Interviewer: What is the target, and where does the binder sit?

Designer: It is an Agenet domain-containing protein from asterid plants. The site consists mainly of strands and neighbouring loops, with both hydrophobic and charged side chains.

Interviewer: The target sequence is: MGFKRGDVIEVASKDEGFVGSYYEAIVVCQPLKKDYIVQYKTLMRDDHSGPLTEFVTLDELRPVPPEIPVSRFDVHDRVDAYSNDGWWVGKITGKIGATYFVYFELSGDECGYGISDLRVHQDWADGKWICSKEGAISV

The starting design, a helical minibinder of 65 residues, is: NDEPLSEKERYILTTAFRDAIGEIGPDDAESVLESAKRRSRVKGELIEEVYEEELAKARAREAAQ

A model of the two together, with the target as the first chain:
Amino acid sequence: MGFKRGDVIEVASKDEGFVGSYYEAIVVCQPLKKDYIVQYKTLMRDDHSGPLTEFVTLDELRPVPPEIPVSRFDVHDRVDAYSNDGWWVGKITGKIGATYFVYFELSGDECGYGISDLRVHQDWADGKWICSKEGAISV
Amino acid sequence: NDEPLSEKERYILTTAFRDAIGEIGPDDAESVLESAKRRSRVKGELIEEVYEEELAKARAREAAQ
């Protein structure tokens, strides 16, 4: 099971500071059986000379998850919140008006998001998507 | 683990890195080096050795143009 050049994927980097995030990238090449070089869609090099290119391992890669439309989130739902040009895993802690509050376990931060900046969290394991929101129904 | 690379594994690694560096260019390849070492900790020293050699060769070829 693997990816090929040109595949659009998400990187779940194990680098310090990126654990708990997903950033979209394109596979550039596969130097070794379980090793890939990818170019990020949004992350840039520190010198801003161009998109960041990075060596990653197969266990840091996943396909782009399918869209799961929802009309709302409930407290304790696992979500990905779009922030800093990527998706960050958190948990819904509440809602005030149109703003959902999301707690990020690794940083201890809690921030507010509109529903358009949230998606149902999904895990990629053993070649399968696992939806964390049971009973999620198409709107 | 400290398992040494076989002659076949070293050849495959050299070829793979040369091809990758040629495709992305030496500037991008240099930026990739640190992430490669972090991702391949078991073989990090060997990856650094082979990858840096291939990068240096690519830099030399570019400078000779």
């Amino acid at each position: 099971m693997g990816f090929k050049r040109g595949d659009v994927i998400e990187v779940a980097s194990k680098d310090e500071g990126f654990v708990g995030s997903y950033y979209e990238a394109i596979v550039v090449c596969q130097p070794l059986k379980k090793d890939y070089i990818v170019q990020y869609k949004t992350l840039m090099r520190d010198d801003h000379s161009g998109p960041l290119t990075e060596f990653v391992t197969l266990d840091e890669l996943r396909p782009v998850p399918p869209e799961i439309p929802v009309s709302r989130f409930d407290v304790h739902d696992r979500v990905d919140a779009y922030s800093n040009d990527g998706w960050w895993v958190g948990k819904i802690t509440g809602k005030i008006g149109a703003t959902y509050f999301v707690y990020f376990e690794l940083s201890g931060d809690e921030c507010g998001y509109g529903i358009s900046d949230l998606r149902v969290h999904q895990d990629w394991a053993d070649g399968k998507w696992i939806c964390s929101k049971e009973g999620a129904i198409s709107v | 683990n400290d398992e040494p690379l076989s002659e076949k594994e070293r050849y495959i690694l050299t070829t793979a890195f040369r091809d990758a560096i040629g495709e992305i260019g030496p500037d991008d390849a240099e930026s990739v080096l640190e992430s490669a070492k972090r991702r391949s900790r078991v073989k990090g020293e060997l990856i650094e050795e082979v990858y840096e050699e291939e990068l240096a060769k690519a830099r030399a070829r570019e400078a000779a143009q």

What kind of evidence do we have?

Designer: Every structure and binding change here is a computational prediction, not an observation. Each swap alters the best binder so far, which we call the working design.

Interviewer: What does p.Arg39Ala do in helix 2?

Designer: Arg39 forms salt bridges with target Asp15, Glu54 and Glu60, hydrogen-bonds to Ser13 and lies against Phe55 through Thr57. The alanine design is predicted to bind worse. It has no reliable placement, probably because a methyl group cannot replace that polar network.

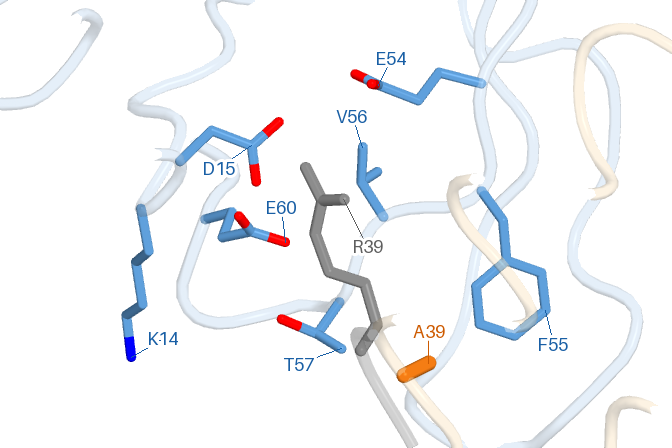
The p.Arg39Ala swap near target Asp15, Glu54, Phe55 and Glu60, with the old side chain gray, the new one orange and target residues blue. In every panel, a dashed line is a polar contact in that particular model; the text goes by what most predictions agree on, which may be fewer bonds.

Interviewer: And p.Ala16Trp, in helix 1?

Designer: Ala16 rests against target Pro31. With tryptophan, the design is less likely to bind, by the model. Its position is uncertain, but the indole may be too large for this spot.

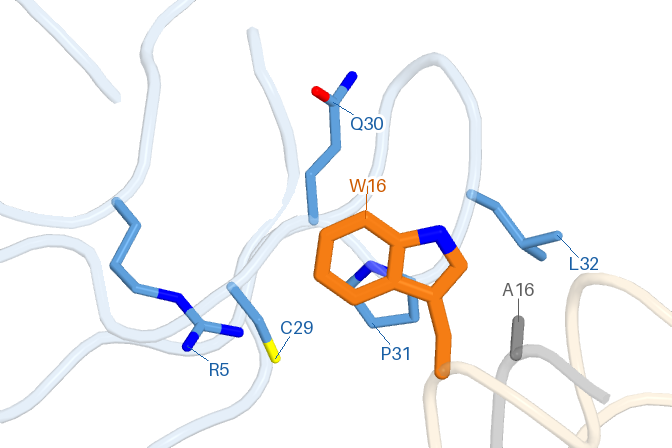
The p.Ala16Trp swap beside target Pro31 and Leu32.

Interviewer: What about p.Ile24Phe?

Designer: Ile24, in helix 1, only grazes target Val28 and Thr53. This design is predicted to bind worse. No dependable arrangement emerges, so a poor fit for the rigid ring is only a guess.

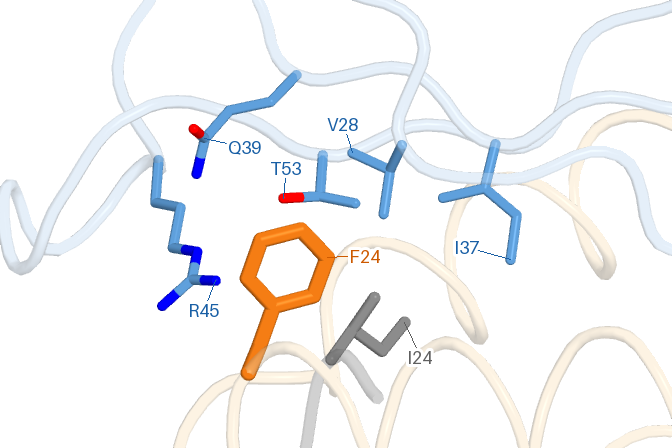
The p.Ile24Phe swap near target Val28, Ile37 and Thr53.

Interviewer: How does p.Glu23Lys fare?

Designer: Glu23, in helix 1, makes a salt bridge with target Arg5. By the model, the lysine design is about as likely to bind. Its placement is unsure, and the contacts don't explain why reversing the charge is tolerated. The starting sequence remains the working design.

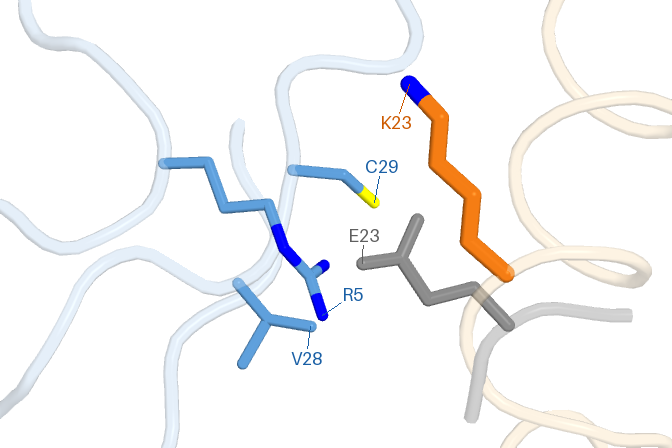
The p.Glu23Lys swap with target Arg5, Val28 and Cys29.

Interviewer: What happens with p.Ala16Ser and p.Ile47Phe together?

Designer: Ala16 touches target Pro31, while Ile47, in helix 3, has no consistent partner. The pair is predicted to bind far better and becomes the working design. Ser16 still touches Pro31, and Phe47 makes no steady contact. Binder Ile12, Phe17 and Asp28 gain packing against target Leu32, Phe55 and Thr53 respectively, while binder Val32 leaves Phe55. The helices may settle differently, but neither swap can take the credit alone.

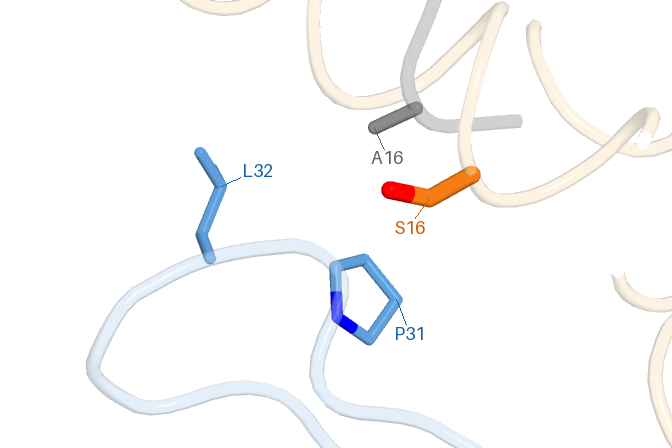
The p.Ala16Ser swap beside target Pro31 and Leu32.

Interviewer: What does p.Lys43Tyr do?

Designer: Lys43, in helix 3, lies against target Asp35 and forms a salt bridge with it. The design is far less likely to bind, by the model. Tyrosine touches target Leu32, Asp35 and Phe55, while binder Ile12 loses Leu32. The ring's packing apparently cannot make up for the charge pair.

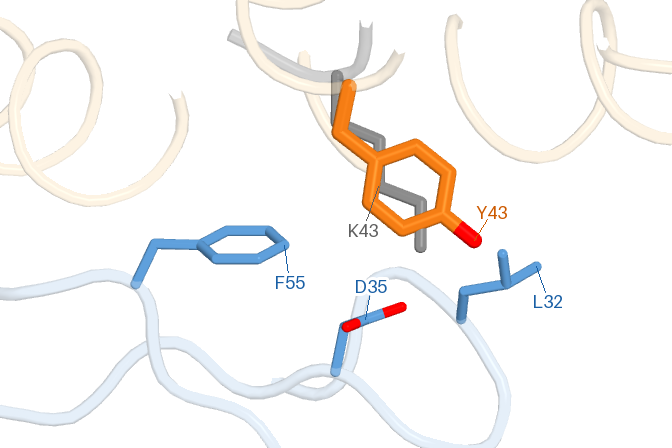
The p.Lys43Tyr swap among target Leu32, Asp35 and Phe55.

Interviewer: And p.Glu9Met with p.Phe17Val, both in helix 1?

Designer: Glu9 has no stable contact here, whereas Phe17 meets target Pro31 and Phe55. This combination is predicted to bind far worse, with no trustworthy placement. Losing the aromatic packing could matter, but the swaps' effects cannot be separated here.

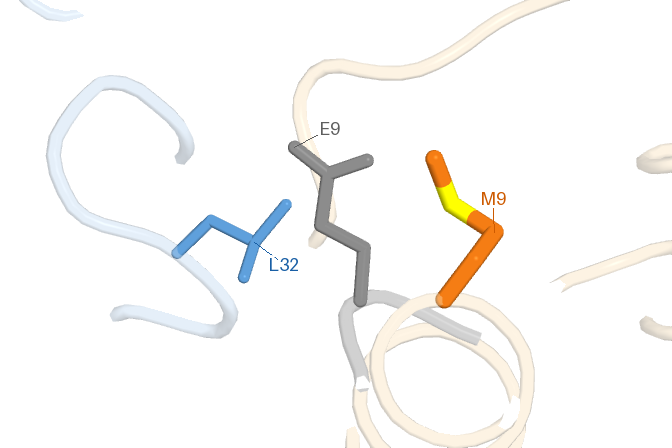
The p.Glu9Met swap near target Leu32, with the variant laid onto the earlier design's pose.

Interviewer: What about p.Asp27Gln, in helix 2?

Designer: Asp27 just brushes target Arg45. The glutamine design is predicted to bind better and becomes the working design. Gln27 lies against Arg45, perhaps thanks to its longer reach. Binder Arg39 regains its hydrogen bond to target Ser13, and binder Phe47 meets target Phe55, while binder Phe17 leaves Pro31 and Phe55.

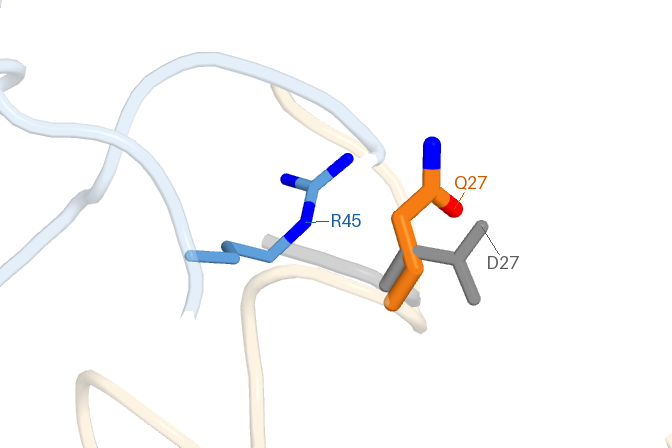
The p.Asp27Gln swap beside target Arg45.

Interviewer: How does p.Lys43Trp fare?

Designer: Lys43 still pairs with target Asp35. Tryptophan makes the design far less likely to bind, by the model. No clear binding position emerges. As with tyrosine, the likely cost is trading a positive charge for a bulky ring.

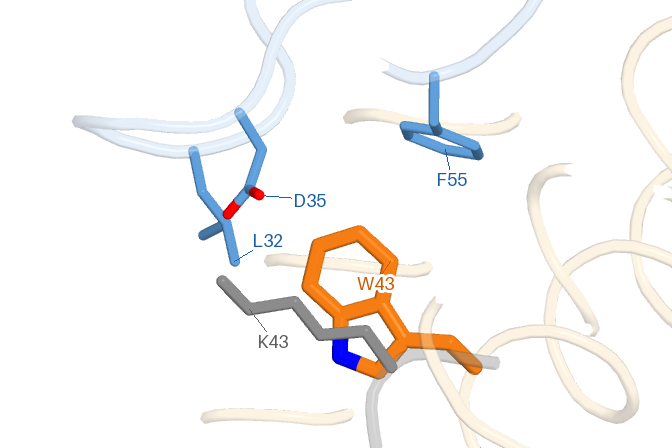
The p.Lys43Trp swap among target Leu32, Asp35 and Phe55.

Interviewer: And p.Arg39Glu?

Designer: Arg39 now bridges to target Asp15 and Glu60, and hydrogen-bonds to Ser13 and the Phe55 backbone. The glutamate design is predicted to bind far worse. It cannot be placed reliably, and the target's acidic patch presumably repels it.

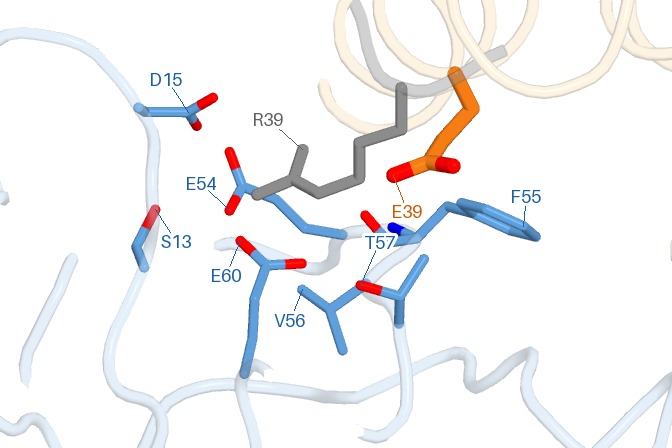
The p.Arg39Glu swap near target Ser13, Asp15 and Glu60, with the variant laid onto the earlier design's pose.

Interviewer: What does p.Glu9Met do alone?

Designer: In this working design, Glu9 touches target Leu32. By the model, the variant is far less likely to bind. The binder sits differently, with Met9 against target Phe18. A hydrophobic side chain here may encourage another arrangement, and the penalty arises even with binder Phe17 intact.

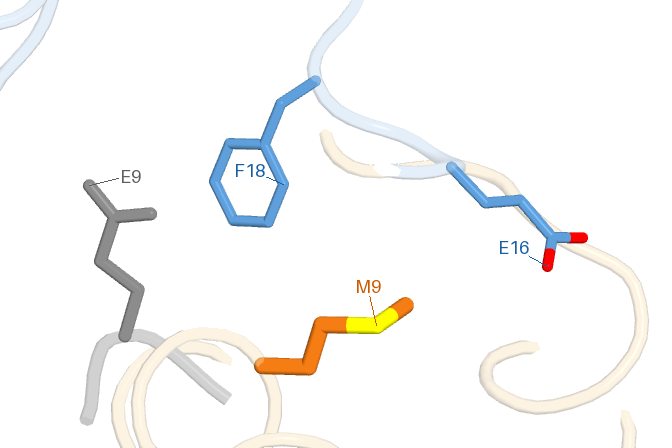
The p.Glu9Met swap near target Glu16 and Phe18, with the old binder laid onto the new pose.

Interviewer: What about p.Ser16Ala?

Designer: Ser16 rests on target Pro31. The alanine design is predicted to bind about equally well, and serine stays. Alanine keeps that contact, binder Phe17 regains target Pro31 and Phe55, and binder Phe47 loses Phe55. The hydroxyl seems dispensable, which points indirectly to Phe47 as the source of the earlier pair's gain.

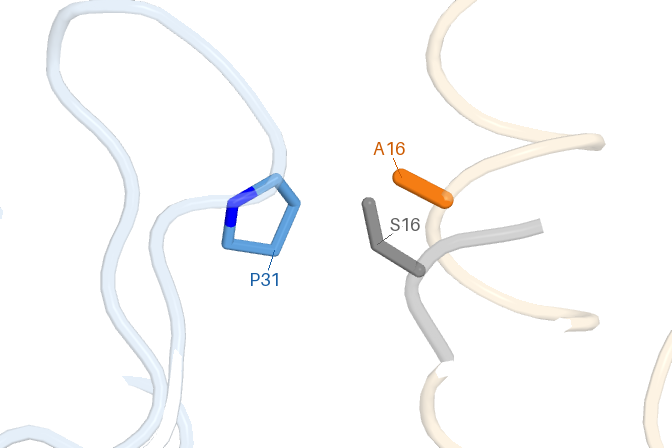
The p.Ser16Ala swap beside target Pro31.

Interviewer: What happens with p.Ser31Arg, in helix 2?

Designer: Ser31 hydrogen-bonds to the backbone of target Thr53. With arginine, the design is predicted to bind far worse. Arg31 forms a salt bridge with target Asp46 and touches Leu52, but the backbone bond disappears. Binder Arg39 also loses target Ser13, and binder Phe47 loses target Phe55. A short hydroxyl side chain probably suits this close approach better.

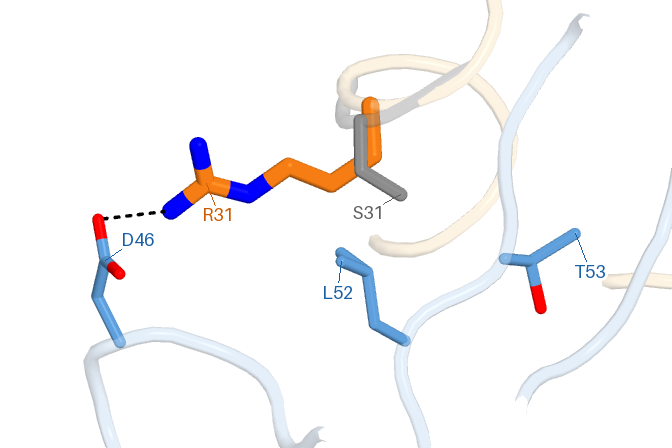
The p.Ser31Arg swap with target Asp46, Leu52 and Thr53.

Interviewer: And p.Ile12Glu, in helix 1?

Designer: Ile12 lies against target Leu32. The glutamate design is more likely to bind, by the model, and is carried forward. Glu12 still touches Leu32, and binder Gln27 gains a hydrogen bond to target Ser49. Glutamate may pack through its carbon stem while its charge faces water, though the contacts don't clearly explain the gain.

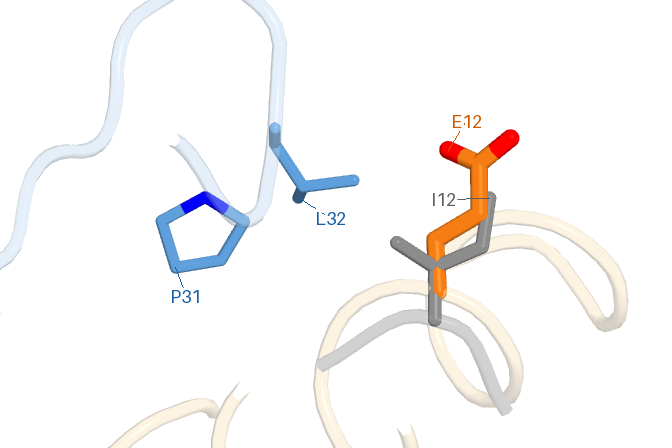
The p.Ile12Glu swap beside target Pro31 and Leu32.

Interviewer: How does p.Ser31Thr fare?

Designer: Ser31 still bonds to the target's Thr53 backbone. The design is predicted to bind about the same, so serine remains. Threonine preserves the bond and adds contact with target Leu52, consistent with the hydroxyl being what matters.

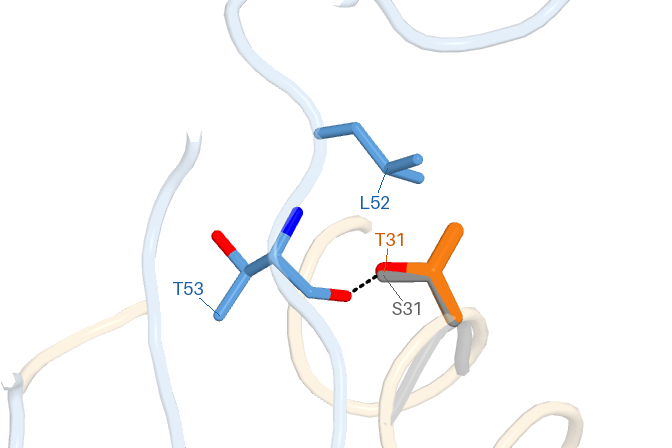
The p.Ser31Thr swap with target Leu52 and Thr53.

Interviewer: What does p.Lys43Tyr do in this working design?

Designer: Lys43 has its salt bridge to target Asp35. The tyrosine design is predicted to bind worse. Tyr43 hydrogen-bonds to Asp35 and touches target Phe55, and binder Ser16 bonds to the target's Pro31 backbone, but binder Glu9 and Glu12 lose target Leu32. A neutral hydrogen bond seems a poor substitute for the charge pair.

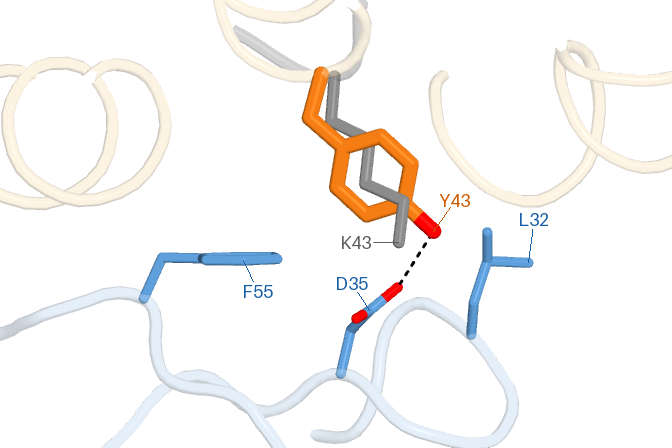
The p.Lys43Tyr swap near target Leu32, Asp35 and Phe55.

Interviewer: What about p.Asp28Ser, in helix 2?

Designer: Asp28 forms a salt bridge with target Arg45 and a hydrogen bond with Thr53. Serine makes the design more likely to bind, by the model, and joins the working design. Ser28 hydrogen-bonds to Arg45. Binder Val32 gains a backbone-to-backbone hydrogen bond with target Thr53 and packing against Phe55, and binder Ile24 meets Thr53, though binder Gln27 loses target Arg45 and Ser49. The smaller residue may let the helix sit closer to the strand.

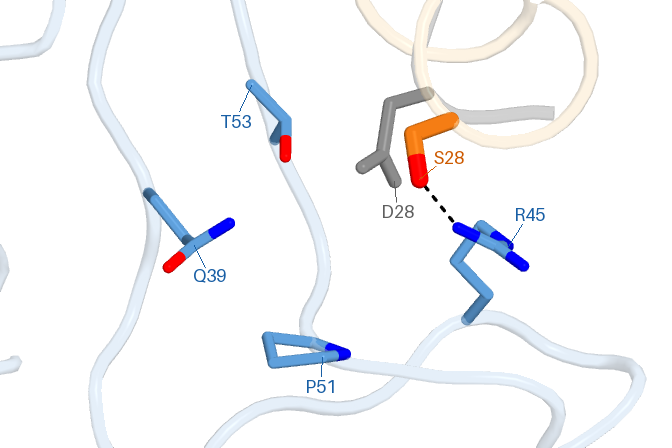
The p.Asp28Ser swap near target Arg45, Pro51 and Thr53.

Interviewer: And p.Ala36Tyr, in the same helix?

Designer: Ala36 sits against target Phe55. This design is predicted to bind far worse. Tyrosine still touches Phe55, but binder Val32 loses its backbone bond, and binder Glu9 and Lys43 lose packing against target Leu32 and Asp35 respectively. The ring probably wedges the surfaces apart.

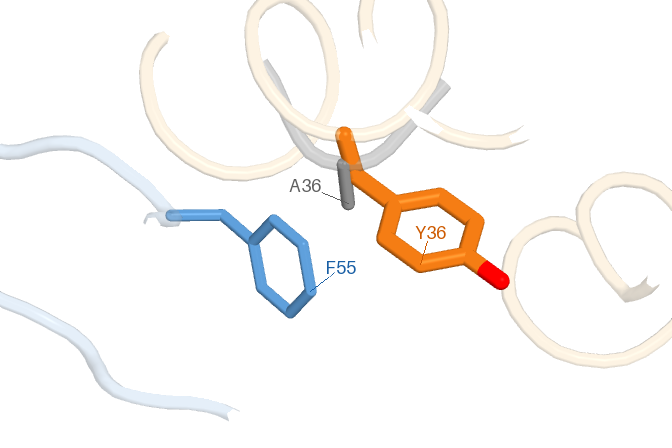
The p.Ala36Tyr swap beside target Phe55.

Interviewer: Which design comes out best overall?

Designer: The one carrying p.Ile12Glu, p.Ala16Ser, p.Asp27Gln, p.Asp28Ser and p.Ile47Phe. It is predicted to bind far better than the start, and its interface is modelled with confidence.

Its sequence is: NDEPLSEKERYELTTSFRDAIGEIGPQSAESVLESAKRRSRVKGELFEEVYEEELAKARAREAAQ

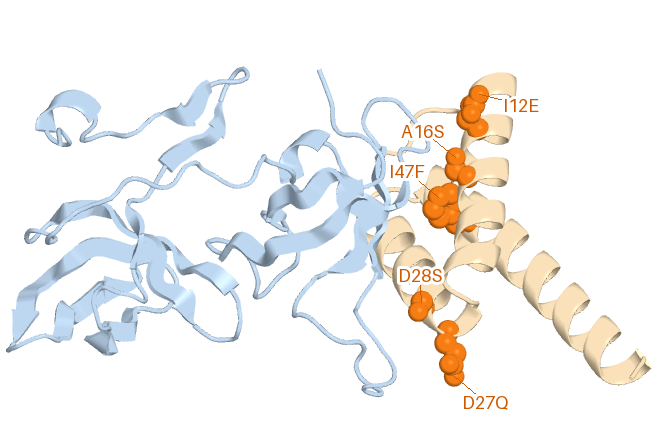
The whole final complex, with the target pale blue, the binder pale orange and side chains that differ from the start as orange spheres.

Interviewer: So what does this target want from a binder?

Designer: The predictions favor helix 2 lying close along the target strand from Thr53 to Val56. Binder Ser31, Val32 and Ser35 hydrogen-bond to that backbone, while binder Val32, Ser35, Ala36 and Phe47 gather around target Phe55. Small residues suit this approach: serine at 28, serine or threonine at 31, and alanine at 36.

They also favor positive charges facing the target's acids, with binder Arg39 at Asp15 and Glu60, and binder Lys43 at Asp35. Binder Arg38 pairs with target Asp15 and Glu54, although no swap tests it, or positions 32 and 35. Around target Pro31 and Leu32, the preference is for glutamate at binder positions 9 and 12 and a small residue at 16. Glutamine is favored over aspartate at 27, though its contacts do not persist.

The predictions argue against aromatic rings at binder positions 16, 24, 36 and 43, arginine at 31, methionine at 9, and removing or reversing the charge at 39. New side-chain contacts seem to offer little when they cost a backbone hydrogen bond or the pairing with an acidic target residue.